# Mutating a nanobody against a Micrococcales sulfate transporter

The target is a sulfate transporter from Micrococcales.

Target sequence: MTDDPYTALGGGEPGAVQVLEVDGATHVVLSGEVDSDLARDLAHATKHAVAAGLPVVVDTRRVTFMDSAGLAFLARLSAQGTRRVRVVVGHPTVAFLLEVTGMGDAVDVVDVTGATA

Starting nanobody, numbered sequentially along the chain: DVQLVESGGGLVQAGGSLRLSCAASGFTFSDYIMYWGRQAPGKGREWVSGISEDGSRTAYASSVKGRFTISRDNAKNTLYLQMNNLKPEDTALYYCARKDPKNIVGGKDYWGQGTQVTVSS

The two are predicted to dock like this:
């Protein structure tokens, strides 16, 4: 990763969504730039997580940018599930957006910003 | 129609300061969360700083915390970014953005055209 001369430390990757099942939970791992270009992938992740019926963890630690499309995903996922979604927050951008939009009341937040130093 | 027009960019030596402005029109500025982003050539977009509607809450990317200060003047419909102790890695096109309000369906932000900041060593 760091041998790319154009990459800033910890940032600048294209957006991606990965869905994993680990330890009896569905993990939706977001990375890079999360915007409306990911809408299809986010919708697929939502359908997968709802169909699995497991506890859901959204991991945002690798997110470098997130706009309202990311918040819309969290809201929709939270509304369609039977359990509160857990959101792992490792970047102050995501923490800020959850706080000021009130979305933090709809999800369980695990804020690890700065813990990975 | 919504307009966001950034200004205040330029060429500055490392350690220097710049103040960016973003003039907003076409919407009720005080109703919206606003933020600054930046994009360096060949790199992805980076969120820099955000501010709540009334200015009471702010947040910063770790790379700029302690050096940059976001503020807003709702009477003048203007968003600001004070940048101190600039570093070459701060070189980027800086843009302001209006976050889509609480209507989450659709989830679309609006951006300005940006103002270039170039920091020489």
């Amino acid at each position: 990763m760091t041998d790319d001369p154009y990459t800033a430390l910890g940032g600048g990757e294209p957006g991606a969504v990965q869905v994993l099942e680990v330890d009896g939970a569905t993990h939706v791992v977001l990375s890079g730039e999360v915007d409306s270009d990911l809408a299809r992938d986010l919708a697929h992740a939502t359908k997968h997580a709802v169909a699995a019926g497991l506890p859901v963890v959204v991991d945002t630690r690798r997110v470098t940018f997130m706009d309202s499309a990311g918040l819309a995903f969290l809201a929709r996922l939270s509304a369609q599930g039977t359990r509160r979604v857990r959101v792992v927050v490792g970047h102050p951008t995501v923490a800020f957006l959850l706080e000021v939009t009130g979305m933090g009341d709809a999800v369980d937040v695990v804020d690890v910003t700065g813990a990975t130093a | 129609d919504v307009q966001l027009v950034e200004s205040g960019g330029g060429l500055v030596q490392a350690g220097g300061s710049l103040r960016l402005s973003c003039a907003a029109s076409g919407f009720t500025f005080s109703d919206y969360i606003m933020y600054w982003g930046r994009q360096a050539p060949g790199k992805g977009r980076e969120w820099v700083s955000g501010i709540s509607e009334d200015g009471s809450r702010t947040a910063y990317a770790s790379s700029v915390k302690g050096r940059f200060t976001i503020s807003r003047d709702n009477a003048k419909n203007t968003l600001y970014l004070q940048m101190n102790n600039l570093k070459p890695e701060d070189t980027a096109l800086y843009y302001c953005a209006r976050k889509d309000p609480k209507n989450i369906v659709g989830g679309k932000d609006y951006w300005g055209q940006g103002t270039q900041v170039t920091v020489s060593s």

Every structure and outcome here is a computational prediction, not a laboratory measurement.

## S52D/K99D/K108D

Problem: Does binding get worse or better with S52D/K99D/K108D?

Solution: Worse, the prediction says. The binder's Lys99 hydrogen-bonds to target Ser68 and rests against target Leu71 and Leu97, whereas the mutant cannot be placed reliably. Added negative charge may be unwelcome near target Asp67. The starting nanobody remains the template, the best design so far, on which each new mutant is built.

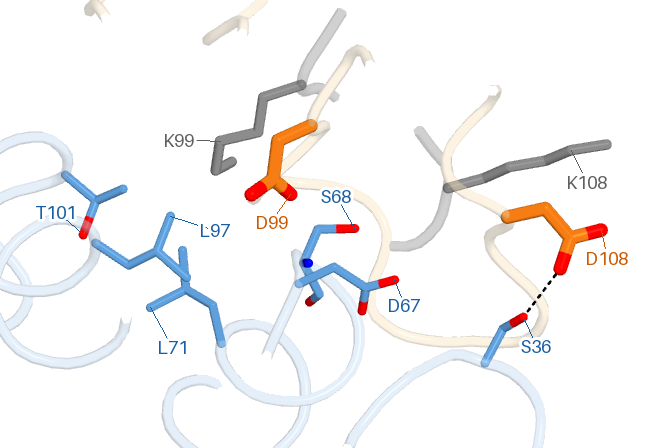
K99D and K108D near target Asp67, Ser68 and Leu71, with old side chains gray, new ones orange and target residues blue. Throughout, dashed lines are the polar contacts of just the one model drawn; some don't hold up in repeat predictions, and the text doesn't count them.

## D100L/D109S

Problem: Does D100L/D109S bind more tightly or more loosely than the template?

Solution: Far more loosely, as modelled. No dependable binding arrangement emerges. The binder's Asp100 only grazes target Ser68, but Asp109 hydrogen-bonds to it, so replacing Asp109 is plausibly the costlier change.

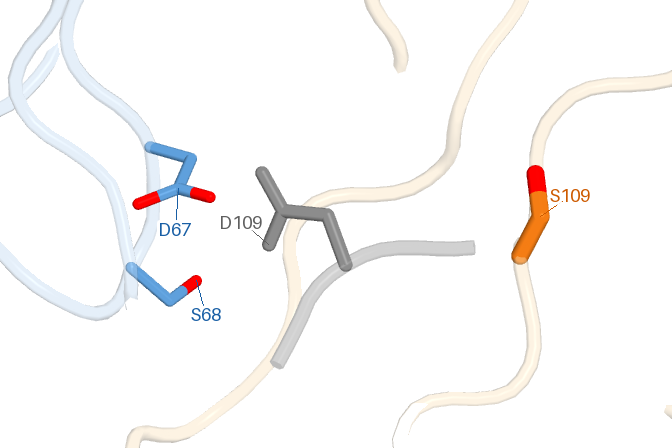
D109S, overlaid on the template's pose, beside target Asp67 and Ser68.

## D100S/G107Y

Problem: True or false: D100S/G107Y would outperform the template.

Solution: False, it is predicted to underperform. Both original binder residues only skim the target, and the mutant's position is uncertain, so contacts do not explain the loss.

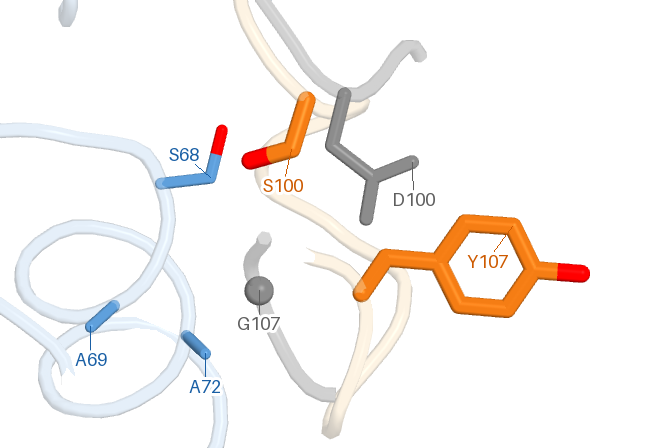
G107Y and D100S, overlaid on the template's pose, with target Ser68, Ala69 and Ala72.

## Y35R/G107D

Problem: Is Y35R/G107D an upgrade?

Solution: No, it is a large predicted downgrade. The binder's Tyr35 brushes target Phe65 and Asp67, while Gly107 lies by target Ala69 and Ala72. The mutant finds no convincing fit, perhaps because it brings two charges to partly nonpolar surfaces.

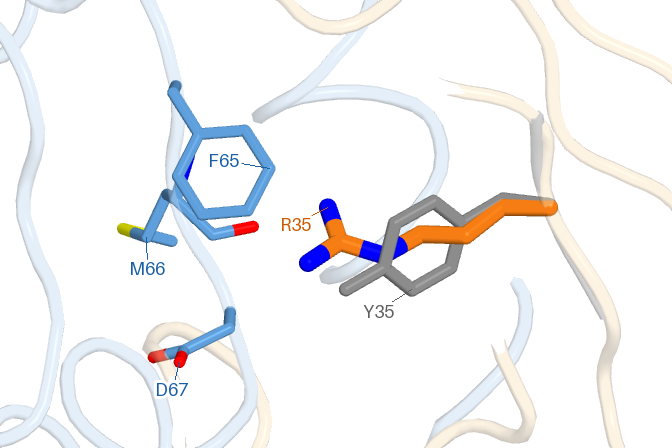
Y35R, overlaid on the template's pose, near target Phe65, Met66 and Asp67.

## S52N/K99L/V105I

Problem: Does S52N/K99L/V105I push affinity up or down?

Solution: Sharply up, in the prediction. The binder's Leu99 gives up lysine's hydrogen bond but packs against target Ser68 and Leu71, possibly avoiding the cost of burying a charge. Two faint contacts also firm up: Asn52 meets target Val100, and Ile105 lies against target Ala75 and Arg76, with a backbone hydrogen bond to the latter. No single mutation can take the credit, and all three enter the template.

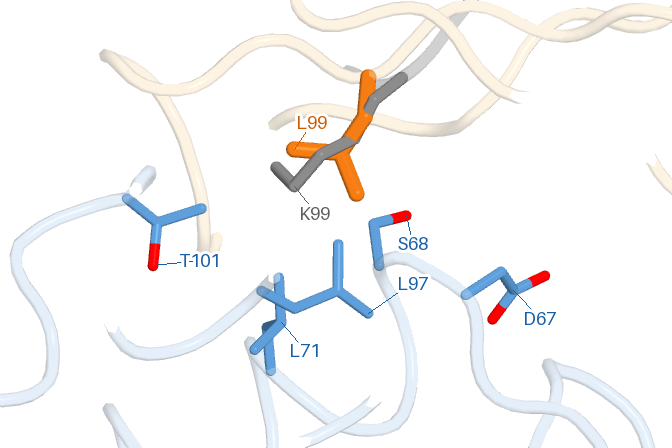
K99L among target Asp67, Ser68, Leu71 and Leu97.

## I104Q/I105L

Problem: Before I104Q/I105L goes on the order sheet, does it hurt binding?

Solution: No, it is predicted to be essentially neutral. The binder's Ile104 touches target Leu71 and Thr101, and Ile105 target Ala75 and Arg76; neither replacement keeps a steady contact. Gains elsewhere, including a hydrogen bond from binder Trp47 to target Thr93, may compensate. A tie leaves the template unchanged.

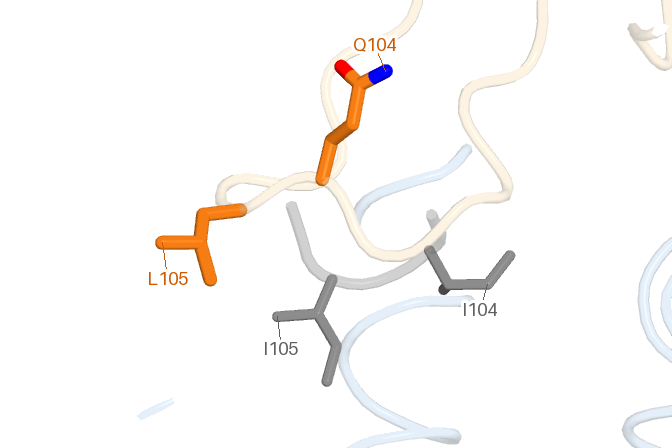
I104Q and I105L, with the old binder overlaid on the new pose and no target residue near enough to draw.

## E53Q/K108G

Problem: Is binding better or worse with E53Q/K108G?

Solution: Most likely neither, as computed. Binder position 53 has no lasting contact before or after, and position 108 still only grazes target Ser68. Neither charge seems to contribute much.

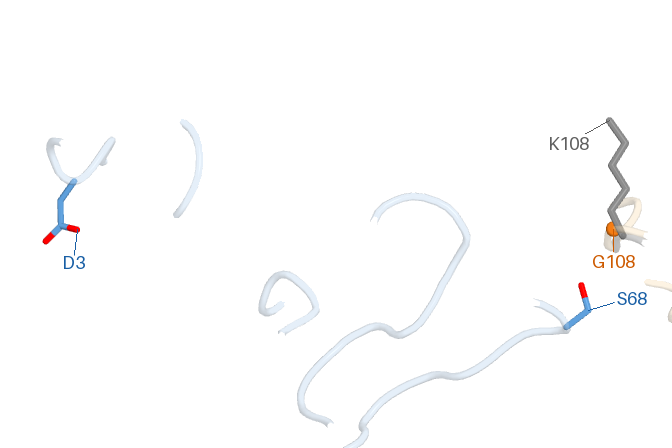
K108G with target Asp3 and Ser68.

## I33M/A59S/Y110R

Problem: Does I33M/A59S/Y110R hold the target more tightly or more loosely?

Solution: More loosely, by prediction. The binder's Ile33 covers target Phe96 and Val100, while Met33 trades Phe96 for Thr101. Binder position 59 keeps its contact with target Phe96, and position 110 stays uninvolved. The altered packing may be responsible, as may the lost hydrogen bond between binder Ile105 and target Arg76.

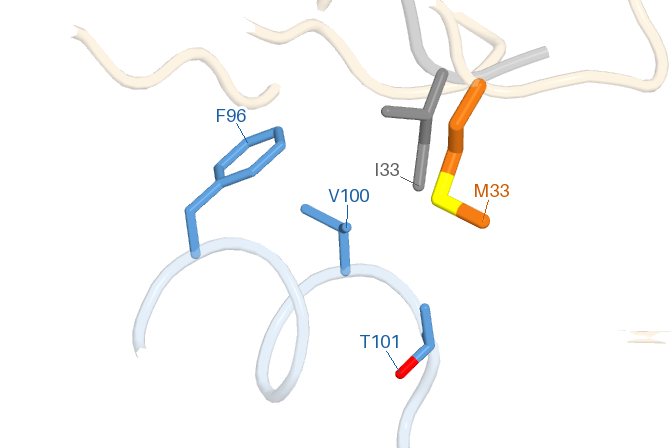
I33M beside target Phe96, Val100 and Thr101.

## I51L/I105L

Problem: True or false: I51L/I105L would beat the template.

Solution: False, the two are expected to tie. Binder position 51 remains marginal. Leu105 loses isoleucine's contact with target Ala75 but keeps the packing and backbone hydrogen bond with target Arg76, so these conservative swaps appear tolerable.

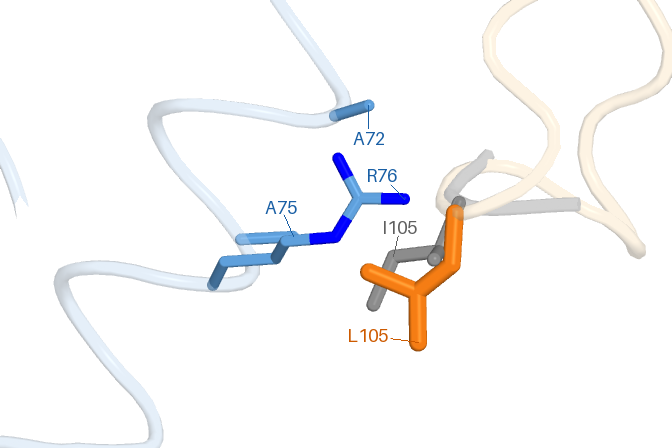
I105L near target Ala72, Ala75 and Arg76.

## L99Y/I104K

Problem: Is L99Y/I104K an upgrade over the template?

Solution: Yes, a predicted upgrade. The binder shifts, and its Tyr99 lies against target Asp67 and Leu97, where leucine met Ser68 and Leu71. An aromatic ring with a polar tip may suit this mixed surface. The binder's Lys104 loses isoleucine's packing, while Asp100 gains a backbone hydrogen bond to target Ser68. Both mutations join the template.

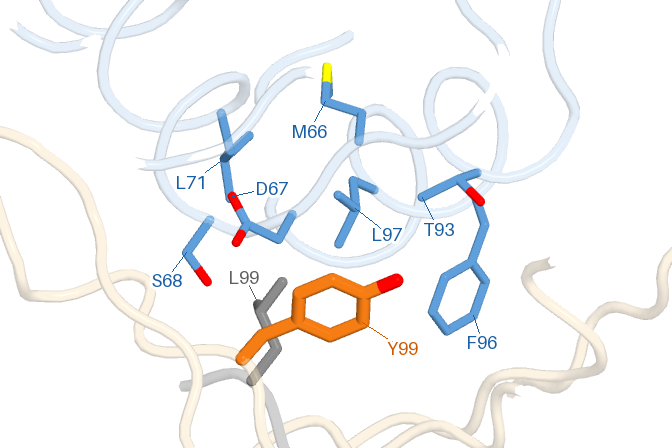
L99Y among target Asp67, Ser68, Leu71 and Leu97.

## G50F/N52L/Y99H

Problem: Which way does G50F/N52L/Y99H move affinity?

Solution: Far down, as modelled. The binder's Phe50 presses on target Thr93, Phe96 and Leu97, where glycine left room. Leu52 still meets target Val100, but His99 exchanges tyrosine's partners for target Ser68. The binder moves, and its Ile33 loses target Phe96 and Val100, suggesting that the new bulk displaces useful contacts.

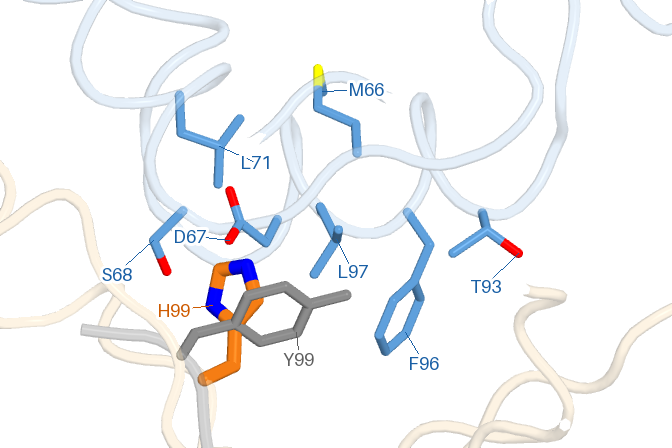
Y99H with target Asp67, Ser68 and Leu97.

## N103V/I105R

Problem: Would N103V/I105R harm binding?

Solution: No, the computed effect is about neutral. The binder's Val103 settles on target Ala72, which asparagine hardly reached, while Arg105 loses isoleucine's contact with target Arg76. Gain and loss may cancel, and neither mutation is kept.

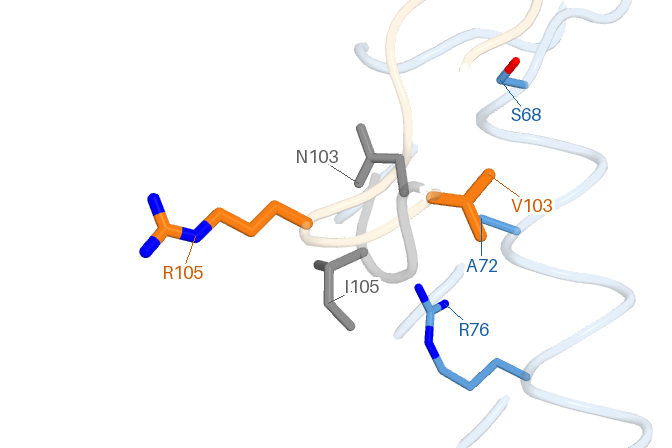
N103V and I105R near target Ser68, Ala72 and Arg76.

## Y99M/K104R

Problem: Does binding get worse or better with Y99M/K104R?

Solution: Worse, according to the prediction. The binder's Met99 keeps tyrosine's partners and adds target Ser68, and position 104 stays peripheral. However, binder Asp100 loses its backbone hydrogen bond to target Ser68. Flexible methionine may brace this loop less well than a ring does.

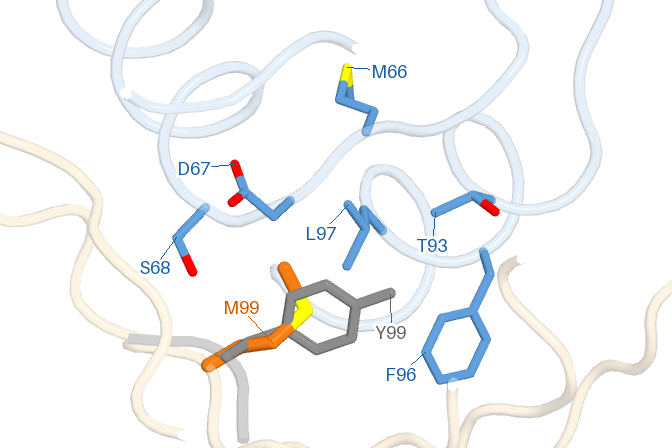
Y99M beside target Asp67, Ser68 and Leu97.

## G50L/D109K

Problem: Does G50L/D109K tighten or loosen binding?

Solution: It is predicted to loosen it greatly. The binder's Lys109 forms a salt bridge with target Asp37 but abandons aspartate's hydrogen bonds to target Ser68. Leu50 fills space against target Thr93, Phe96 and Leu97, and the binder shifts, taking its Ile33 and Trp47 off target Phe96. Either mutation could be responsible.

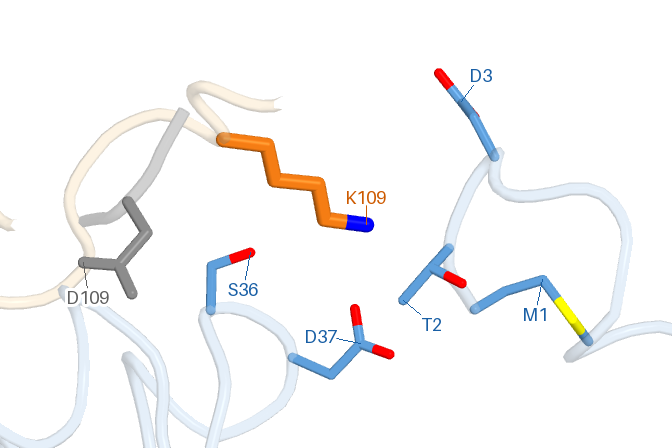
D109K near target Asp3, Ser36 and Asp37, with the old binder overlaid on the new pose.

## Y99D/I105V

Problem: True or false: Y99D/I105V would bind better than the template.

Solution: False, it is expected to fall short. The binder's Asp99 hydrogen-bonds to target Ser68, but loses tyrosine's contact with target Leu97 and sits near the like-charged target Asp67, probably a poor trade. The binder also moves, and its shorter Val105 no longer reaches target Arg76.

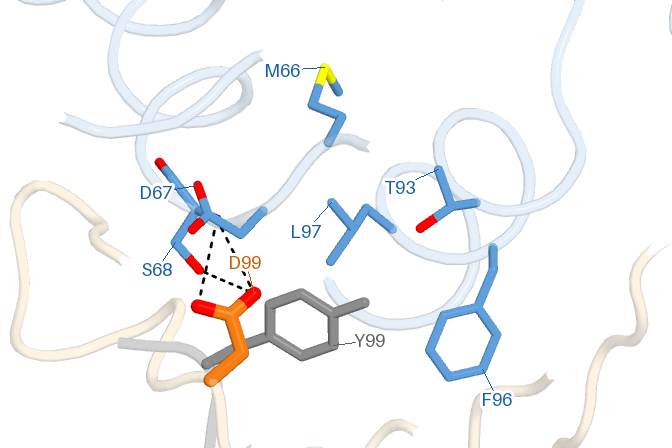
Y99D with target Asp67, Ser68 and Leu97.

## T58R/A59P

Problem: Is T58R/A59P a step up?

Solution: No, it is a predicted step down. The binder's Pro59 meets target Phe96 just as alanine does, and Arg58 loses only a glancing contact. The contacts offer little explanation, though proline might strain the backbone.

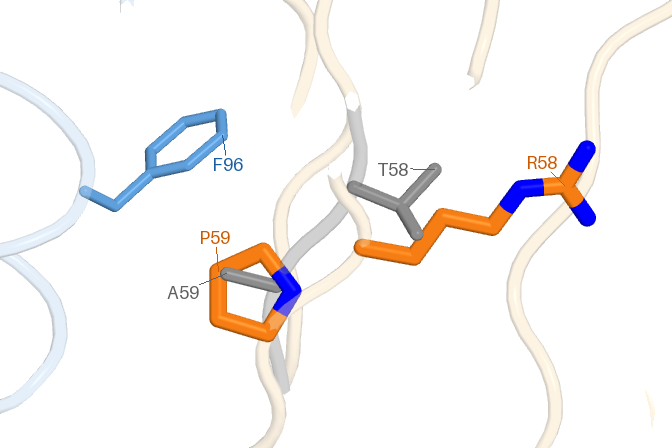
A59P and T58R beside target Phe96.

## T58Y/D109H

Problem: Does T58Y/D109H send affinity up or down?

Solution: Steeply down, as computed. The mutant has no trustworthy placement. Since the binder's Thr58 hardly engages the target, the likelier cause is removing Asp109, which hydrogen-bonds to both the backbone and side chain of target Ser68.

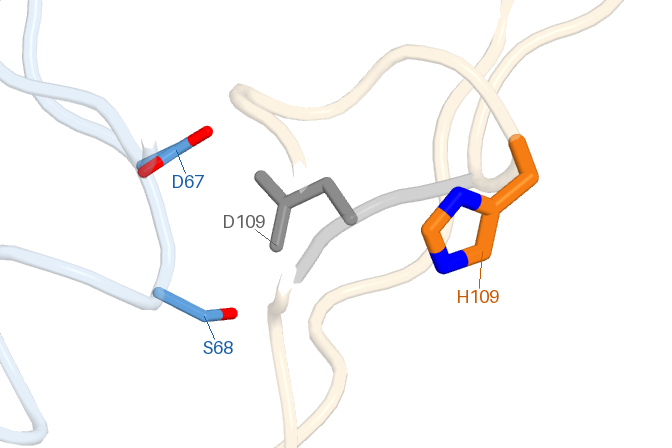
D109H, overlaid on the template's pose, with target Asp67 and Ser68.

## Y35L/K104V/G107L

Problem: Does Y35L/K104V/G107L hurt binding?

Solution: Yes, predicted binding suffers. Binder position 35 switches from target Phe65 to Phe96, Val104 stays marginal, and Leu107 presses on target Asp67 and Ser68, which glycine only skims. The accompanying shift separates binder Ile33 from target Phe96 and removes binder Arg45's packing against target Glu33, which may outweigh the new contacts.

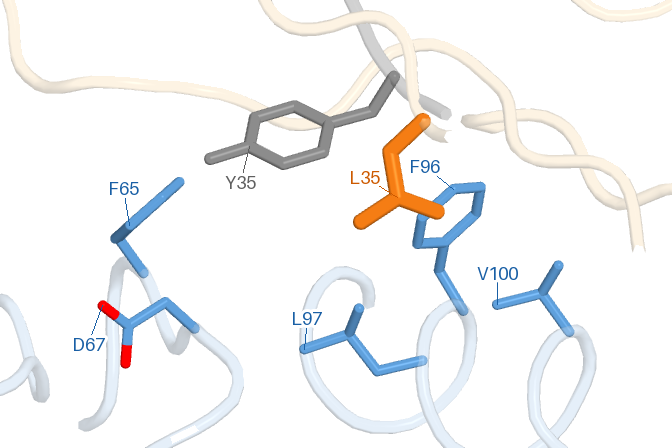
Y35L among target Phe65, Asp67 and Phe96.

## G107R/D109E

Problem: Is binding worse or better with G107R/D109E?

Solution: Better, the prediction indicates. The binder's Glu109 keeps both hydrogen bonds to target Ser68 and now packs against it too, while Arg107 merely brushes target Ser36. Binder Arg98 gains a backbone hydrogen bond to target Ser68, and binder Tyr99 and Pro101 reach target Leu71. Glutamate's extra length may let the loop settle better, although its effect is not isolated. Both mutations are kept.

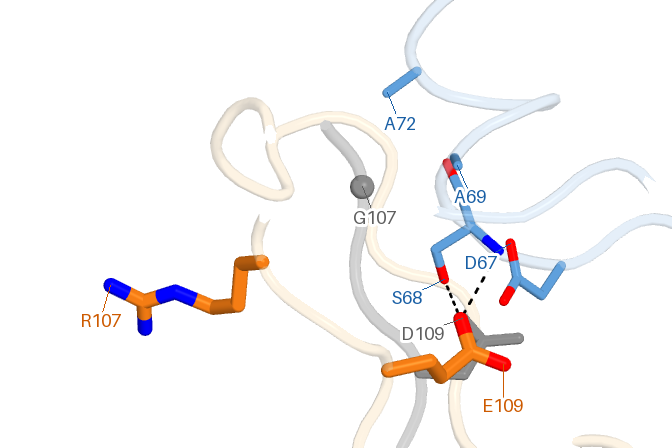
D109E and G107R near target Asp67, Ser68, Ala69 and Ala72.

## What the target wants

The best design carries S52N/L99Y/I104K/V105I/G107R/D109E, with position 99 having passed from lysine through leucine. It is predicted to bind far better than the start, with a confidently modelled interface.

Final sequence: DVQLVESGGGLVQAGGSLRLSCAASGFTFSDYIMYWGRQAPGKGREWVSGINEDGSRTAYASSVKGRFTISRDNAKNTLYLQMNNLKPEDTALYYCARYDPKNKIGRKEYWGQGTQVTVSS

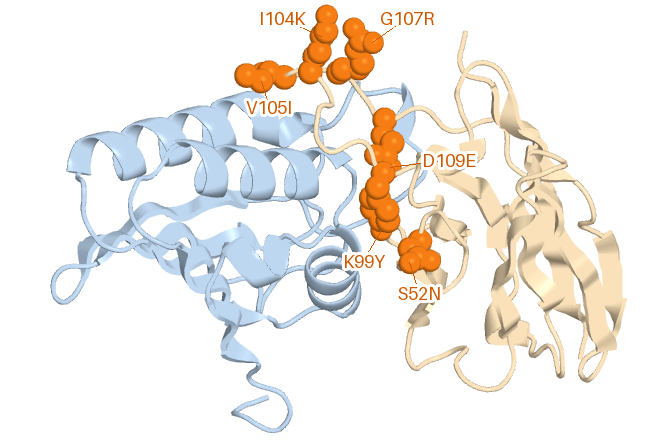
The final complex, with the target pale blue, the binder pale orange and side chains that differ from the start as orange spheres.

The predictions favor an acidic side chain at binder position 109, hydrogen-bonded to target Ser68 despite the neighboring target Asp67. Mutants with serine, lysine or histidine there all fare far worse. At binder position 99 they favor tyrosine, spanning target Asp67, Leu71 and Leu97. Leucine accompanies an earlier gain, whereas aspartate, histidine and methionine accompany losses. Every mutant combines changes, so these preferences are inferences.

The target helix bearing Phe96 and Val100 appears to want mostly nonpolar cover, supplied by binder Ile33, Trp47 and Ala59, with Asn52 alongside. Binder Tyr35 rests on target Phe65. Salt bridges join binder Arg45 to target Glu33 and Asp35, and binder Arg57 to target Glu99, although no mutant replaces either arginine.

Binder positions 103 to 105 seem more forgiving. Elsewhere, the predictions favor keeping Gly50 small, Tyr35 aromatic and position 99 free of negative charge, and avoiding changes that pull the binder's Ile33 off target Phe96.